# An antibody Fv against a Bacillota AAA ATPase

The surface covered by the binder spanned two helices of the target and the loops leading into them. One helix presented small side chains, while the other offered acidic groups followed by a more hydrophobic stretch. The target was an AAA ATPase from Bacillota, possibly just one domain of it.

Target sequence: MRYSIQGLTLEETADYCTSRLKIAGCMNEVFTPSALTAIHTITGGILRSINNIAIASLMYSTVRKMQVVDEETVYQANIETGI

Starting heavy and light variable domains: VH: EVQLQESGPSLVKPSQTLSLTCSVTGDTSRSYRWSWIRKFPGNKLEYMGYILKDGITIYHPSLKSRISITRDTSKNQYYLQLNSVTTEDTATYYCASDTDGVWGAGTTVTVSS VL: DIVLTQSPATLSVTPGDSVSLSCRASQSINKILHWYQQKSHESPRLLIKYASQSLSGIPSRFSGSGSGTDFTLSINSVETEDFGMYFCQQKYAPPFTFGGGTKLEIK

Structure prediction before any mutation:
């Protein structure tokens, strides 16, 4: 299957996350560039994994009272939801 | 508490490979990222790159062609290799755990003929 | 790359003085700015996270402020143990970068 084992590139991952937030009505920066890099690095660009870690990161940023999700937030969220 | 200690040669000749070891002790169960940072003469700091607990590496773009960060999880050790060094690579080299902002004591490496 | 410009390069003070150290970013980095202290023959020590977040074990005389491009580390009533180098660091965007540092020295 074409693309069945390949994930999105870093640029595509960033575009995906930004576009989903815009569709939800968020026009402010939510993920820093370092957060988007971390999301891609952890997930390999696999959409299901991107969605899971992005949601977990947003929830964790709320607990930490952060206005944006940065790399550390992504990484802590990954630890809490994975190995 | 996590503790880090750098080790390796203090003198390396130009064009050779600089190899350093970071030995980590303490509770690493929550640690996710291990970094190498260097401090040049004149107090300029450079974040060289890191390795994640799953083995994924990210490098500073200017070093990407020469740098390698690796690990031995059974020894709890992390390694820096920097190929083709010049005198401009003379610096104090630190490893760090980003979880708590903890750095090793640093090791000074001079690149000289 | 995001450039962090620290000023002044050197700050000479008497113990008991209150001081402010500046870090200016070449673009907005939100609050993703951290401050480190490095004394002679020691490793850097994290003082302030995210521009203004205090850390356990750091004296309350250290505080940080700012957002966007302009950040300040304040030291209320400098003590002799505070002399050394101070660096800001951004982790907003790769590559992560440090400022050039401010040396805090006795007058």
């Amino acid at each position: 299957m074409r693309y069945s084992i390949q994930g999105l590139t870093l640029e595509e991952t960033a575009d995906y996350c930004t576009s989903r937030l815009k569709i939800a009505g968020c026009m402010n920066e939510v993920f820093t560039p370092s957060a988007l890099t971390a999301i891609h690095t952890i997930t390999g660009g696999i959409l299901r994994s991107i969605n899971n870690i992005a949601i977990a990161s947003l929830m964790y940023s709320t607990v930490r009272k952060m206005q944006v999700v940065d790399e550390e937030t992504v990484y802590q969220a990954n630890i809490e939801t994975g190995i | 508490e996590v503790q880090l200690q750098e080790s390796g040669p203090s003198l390396v000749k130009p064009s050779q490979t600089l190899s350093l070891t970071c030995s980590v002790t303490g509770d690493t169960s929550r640690s996710y990222r291990w970094s190498w940072i260097r401090k040049f003469p004149g107090n300029k700091l450079e974040y060289m790159g890191y390795i994640l607990k799953d083995g994924i590496t990210i490098y500073h773009p200017s070093l990407k062609s020469r740098i390698s960060i690796t690990r031995d999880t059974s020894k709890n050790q992390y390694y820096l290799q920097l190929n083709s060094v010049t005198t401009e690579d003379t610096a104090t080299y630190y490893c760090a755990s980003d979880t708590d902002g903890v750095w090793g004591a640093g090791t000074t490496v001079t690149v000289s003929s | 790359d995001i450039v962090l410009t620290q000023s002044p390069a050197t700050l000479s003070v008497t113990p008991g003085d209150s001081v402010s150290l500046s870090c200016r970013a070449s673009q907005s980095i939100n609050k993703i700015l951290h401050w480190y202290q490095q004394k002679s023959h020691e490793s850097p020590r994290l003082l302030i996270k995210y521009a203004s977040q205090s850390l356990s074990g750091i004296p309350s005389r250290f505080s940080g402020s700012g957002s966007g491009t302009d950040f300040t580390l304040s030291i209320n009533s400098v003590e002799t143990e505070d002399f050394g180098m101070y660096f800001c660091q951004q982790k907003y965007a790769p590559p992560f970068t440090f400022g050039g540092g401010t040396k805090l020295e006795i007058k």

All structures and binding outcomes here are computational predictions, and none was measured in an assay. Residues are numbered sequentially along each chain, not by an antibody convention. Binder residues are labelled heavy or light, and all others belong to the target. Each trial was built on, and compared with, the best design up to that point, called the current lead.

## The heavy-chain loops and the light CDR-L3

In trial 1, heavy Y32G scored about level with the starting design. The ring of heavy Tyr32, in CDR-H1, had rested against Tyr75 and Ile79, whereas glycine only grazed Ile79. Elsewhere, heavy Ile56 gained contact with Ile42. Either the ring contributed little or the new packing offset its loss. The replacement was not kept.

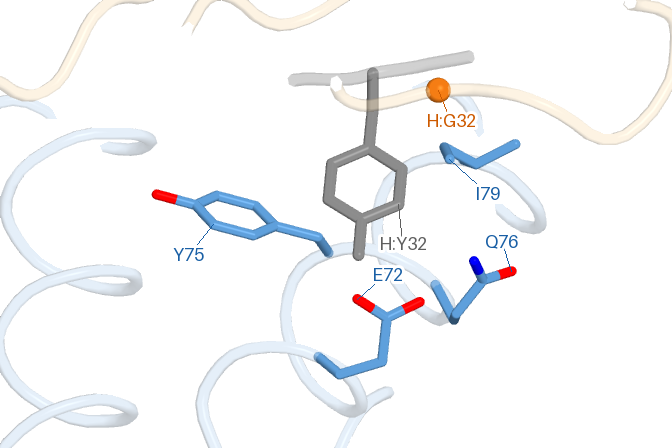
Heavy Y32G near Tyr75 and Ile79, with the old side chain in gray, the new in orange and target residues in blue. The close-ups each come from a single predicted structure, whose polar contacts are dashed; a bond that most other predictions lack is treated as absent in the text.

Light Y92S, in trial 2, was predicted to bind far worse. Light Tyr92 of CDR-L3 had hydrogen-bonded to Glu29 and lain across Glu29, Thr32 and Pro33, where a loop entered the first of the helices. Serine preserved the backbone hydrogen bonding with Ser34 but lost all the rest. A hydroxyl on so short a side chain apparently could not substitute for one carried on an aromatic ring.

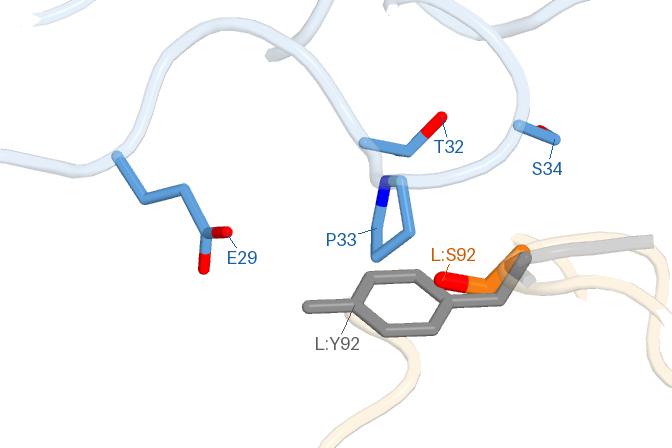
Light Y92S beside Glu29, Thr32, Pro33 and Ser34.

Trial 3 made heavy L52F, which scored far below the current lead. Both leucine and phenylalanine at this CDR-H2 position packed against Tyr75, but the binder shifted on the target. The contacts alone did not explain the penalty, although the larger, stiffer ring may have fitted only by displacing the Fv.

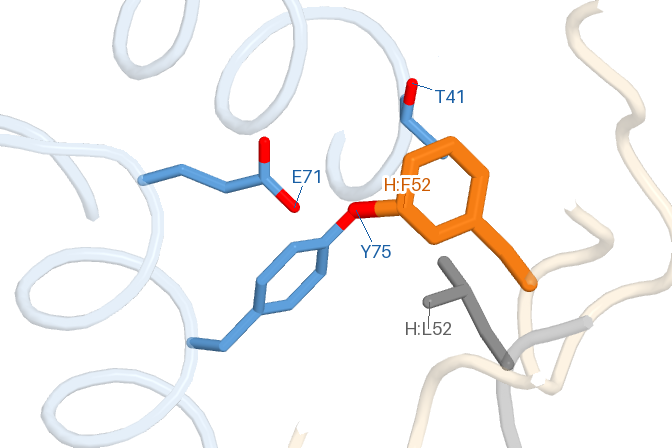
Heavy L52F with Thr41, Glu71 and Tyr75.

With light Y92N, trial 4 gave a design expected to be a weaker binder. Asparagine held the backbone bonds to Ser34 and still leaned on Thr32, but reached neither Glu29 nor Pro33. That remnant of packing may explain why it fell less than serine had.

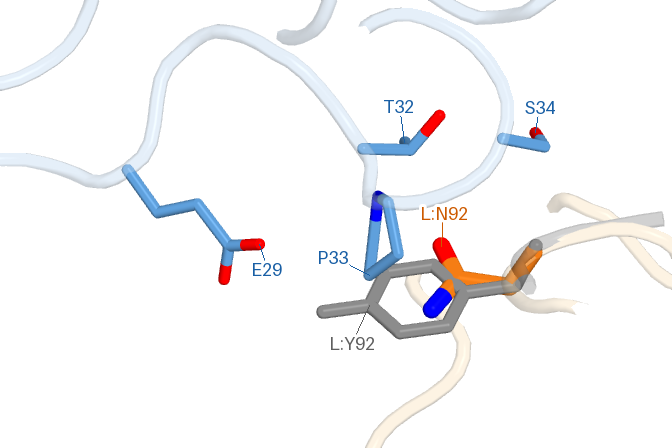
Light Y92N next to Glu29, Thr32, Pro33 and Ser34.

Trial 5 introduced light Y92R, and predicted binding was far worse. Arginine could in principle have paired with Glu29, yet the model found no reliable placement for the binder, so no new contacts could be assigned. Length and a complementary charge seemed insufficient to replace the flat tyrosine ring. The starting design remained the current lead.

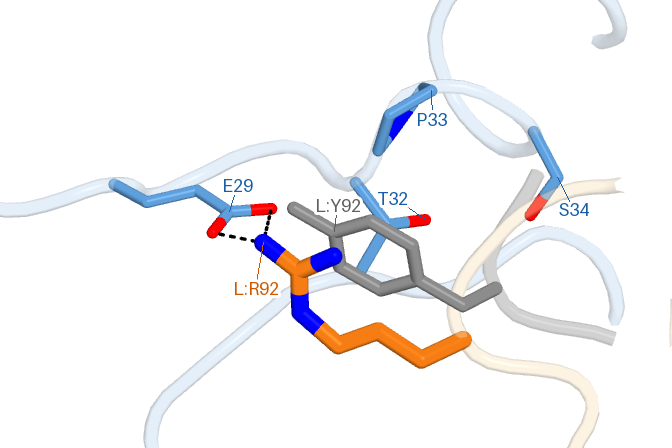
Light Y92R shown with Glu29, Thr32, Pro33 and Ser34.

## Light CDR-L2 and CDR-L3

Light Y50K was predicted to bind about as well as the current lead in trial 6. Light Tyr50, in CDR-L2, had packed on Met66 and Asp70 and hydrogen-bonded to Asp70 and Glu72. Lysine gave up the packing but formed salt bridges with both acids. Charge pairing plausibly repaid what the ring had supplied, and the tyrosine stayed.

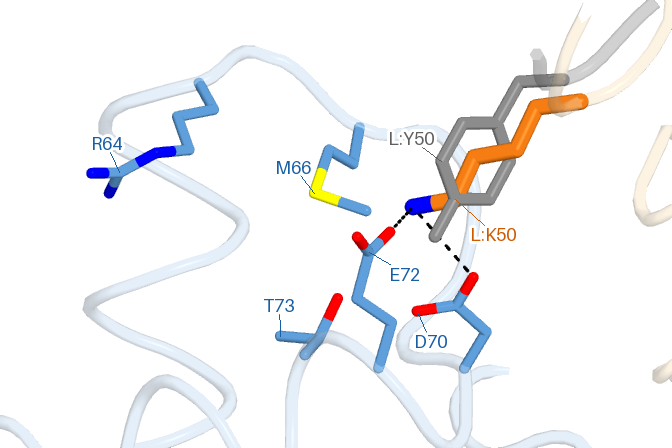
Light Y50K among Arg64, Met66, Asp70, Glu72 and Thr73.

Trial 7 combined light Y50A/A93L and scored far below the current lead. No dependable pose emerged. Alanine removed the group that had engaged Met66 and the acids, while leucine added bulk where light Ala93 had sat against Pro33. Either replacement, or both, could have been responsible.

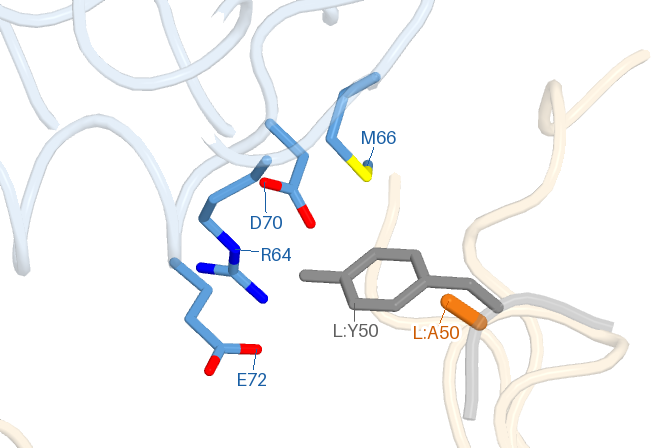
Light Y50A, laid onto the earlier design's pose, with Arg64, Met66, Asp70 and Glu72.

Light Y92L, tested in trial 8, was expected to be a far weaker binder. Its position on the target was uncertain. Leucine offered a greasy surface but neither a flat face for Thr32 and Pro33 nor a hydrogen-bond donor for Glu29, which suggested that hydrophobicity alone was not enough here.

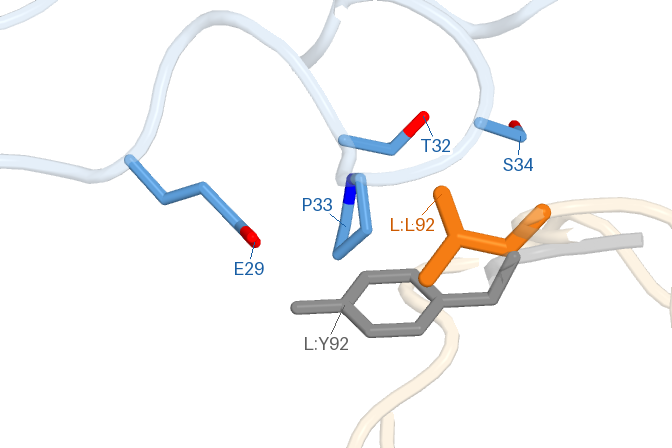
Light Y92L, overlaid on the earlier design's pose, near Glu29, Thr32, Pro33 and Ser34.

In trial 9, light P94R was predicted to bind far worse. Light Pro94 had nestled against Pro33, Ser34 and Thr37, and with arginine the model could not settle on a complex. A long charged side chain probably suited this close, uncharged surface poorly, and losing proline may also have loosened CDR-L3. None of these replacements was carried forward.

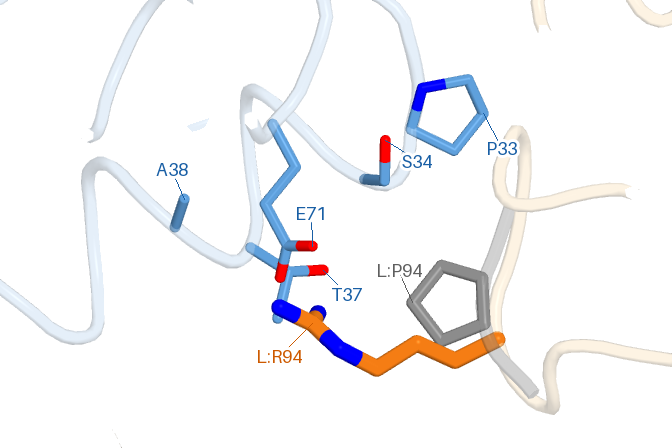
Light P94R, placed on the earlier design's pose, with Pro33, Ser34, Thr37 and Ala38.

## Heavy CDR-H2 and the light-chain loops

Heavy D54N scored above the current lead in trial 10 and took its place. Heavy Asp54, in CDR-H2, had made no consistent contact with the target, and asparagine only brushed Asn78. So faint a contact hardly explained the gain. Removing a negative charge near an acidic target surface may have helped.

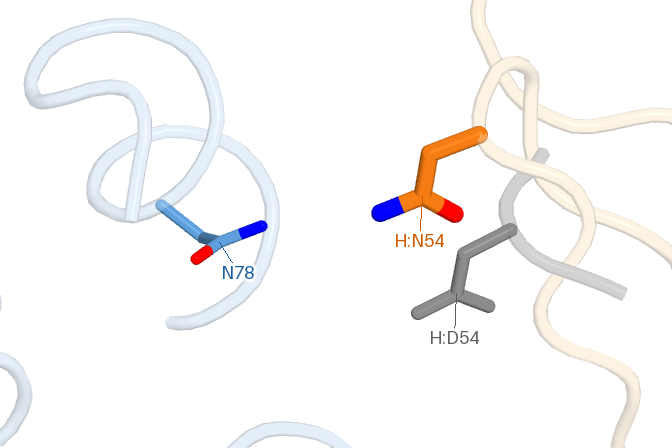
Heavy D54N near Asn78.

Trial 11 paired heavy I58T/light Y92I, a design expected to be a far weaker binder, and it was dropped. Heavy Ile58 had packed on Thr41, and light Tyr92 had covered the patch from Glu29 to Pro33, but the variant could not be placed with confidence. The earlier trials made the loss of tyrosine a likely contributor, though the effects of the replacements could not be separated.

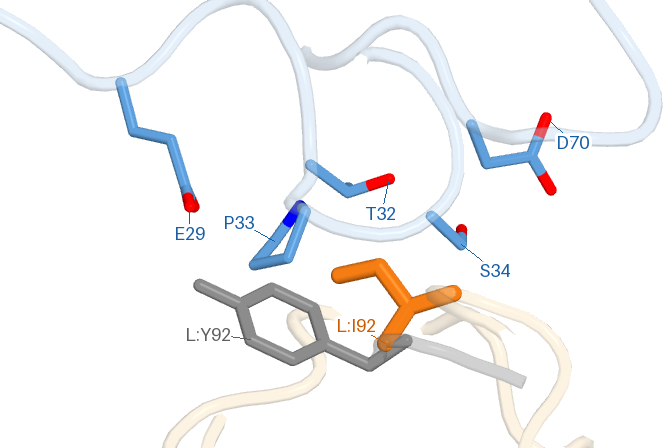
Light Y92I, set on the earlier design's pose, with Glu29, Thr32, Pro33 and Ser34.

Light Y50R, in trial 12, was predicted to bind better and became the current lead. In the preceding design, light Tyr50 had packed on Met66 and Asp70 and hydrogen-bonded to Asp70. Arginine kept the Met66 packing, formed salt bridges with Asp70 and Glu72, and added a hydrogen bond to Thr73. It thus seemed to unite the packing of tyrosine with the charge of lysine, although lysine had been tried before heavy D54N was present. The heavy chain also adjusted: heavy Leu52 gained Thr41, heavy Ile58 lost it, and heavy Tyr50 lost its packing and hydrogen bond with Tyr75.

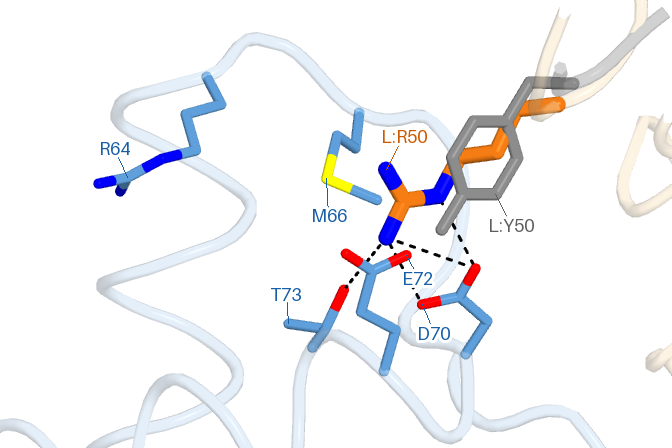
Light Y50R among Arg64, Met66, Asp70, Glu72 and Thr73.

## The loop from Met66 to Asp70 and the adjoining helix

Trial 13 made light N30F, which scored below the current lead and was set aside. Light Asn30, in CDR-L1, had touched Val68, and phenylalanine extended that contact to Gln67. However, light Tyr92 lost both its hydrogen bond and its packing with Glu29. The added ring appeared to disturb a neighbouring interaction worth more than the one it created.

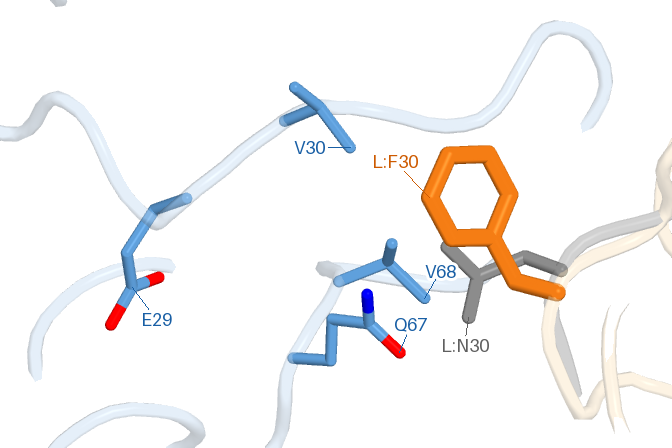
Light N30F with Glu29, Val30, Gln67 and Val68.

For light K31R, in trial 14, predicted binding was essentially unchanged. Light Lys31 of CDR-L1 had no lasting partner, and arginine reached Gln67 with a hydrogen bond. An exposed bond between flexible side chains often gains little over bonding to water, which may have applied here. The current lead kept its lysine.

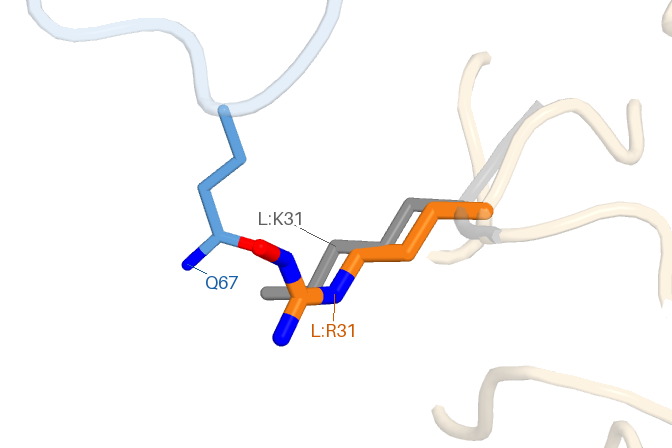
Light K31R beside Gln67.

Light R50S was expected to be a weaker binder in trial 15, so arginine was retained. Serine only skimmed Met66 and Asp70, and the salt bridges and the bond to Thr73 disappeared. Light Lys49, in the framework, also came close to the like-charged Arg64. The result supported the inference that this site needed a side chain long enough to engage the acids.

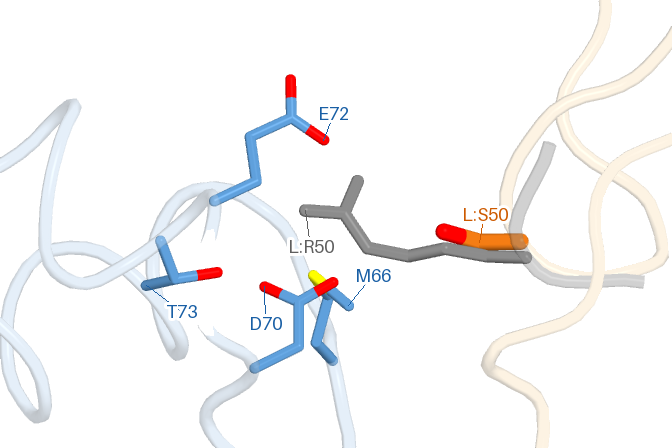
Light R50S with Met66, Asp70, Glu72 and Thr73.

Trial 16 joined heavy R33K/light K31N, which was predicted to bind better and became the current lead. In CDR-H1, lysine preserved the salt bridge that heavy Arg33 had made with Glu71. Light Asn31 lightly touched Gln67 and Val68, where lysine had found no steady contact. Light Ile32 gained packing on Val68, and heavy Leu52 left Thr41. A closer fit around Val68 may have helped, but neither replacement was tried alone, so neither could be credited.

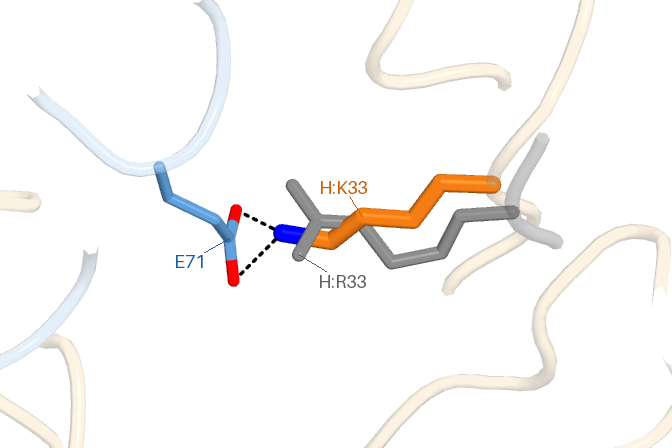
Heavy R33K next to Glu71.

## The complex as a whole

The best design was that of trial 16, carrying heavy R33K/D54N and light K31N/Y50R. It was predicted to bind far better than the starting design, and its interface was modelled with confidence.

Final sequences: VH: EVQLQESGPSLVKPSQTLSLTCSVTGDTSRSYKWSWIRKFPGNKLEYMGYILKNGITIYHPSLKSRISITRDTSKNQYYLQLNSVTTEDTATYYCASDTDGVWGAGTTVTVSS VL: DIVLTQSPATLSVTPGDSVSLSCRASQSINNILHWYQQKSHESPRLLIKRASQSLSGIPSRFSGSGSGTDFTLSINSVETEDFGMYFCQQKYAPPFTFGGGTKLEIK

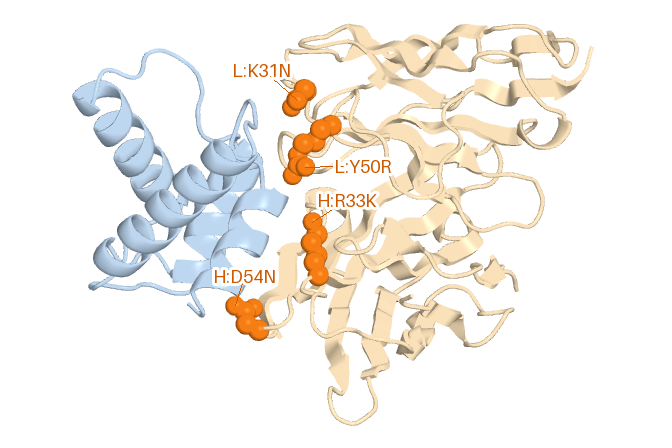
The final complex, with the target in pale blue, the binder in pale orange and side chains differing from the start as orange spheres.

## What the target asked of a binder

The predictions favored tyrosine at light 92, with its ring over Thr32 and Pro33, its side chain bonded to Glu29 and its backbone bonded to Ser34. Small polar, aliphatic and basic substitutes all scored lower. Beside it, light Ala93, Pro94 and Phe96 fitted against the start of the helix.

Around the acidic cluster, the predictions favored positive side chains. Light Arg50 paired with Asp70 and Glu72 while packing on Met66, light Lys49 also met Glu72, and either lysine or arginine at heavy 33 paired with Glu71. At the periphery, leucine was preferred to phenylalanine at heavy 52, against Tyr75, and neutral asparagine to aspartate at heavy 54. The ring at heavy 32 appeared dispensable.

The modelled results argued against replacing light Tyr92, shortening light 50 to a small residue, putting arginine at light 94, or adding phenylalanine at heavy 52 or light 30. An extra contact at the rim was no guarantee of better predicted binding, especially if it came at the expense of the tyrosine's hold on Glu29.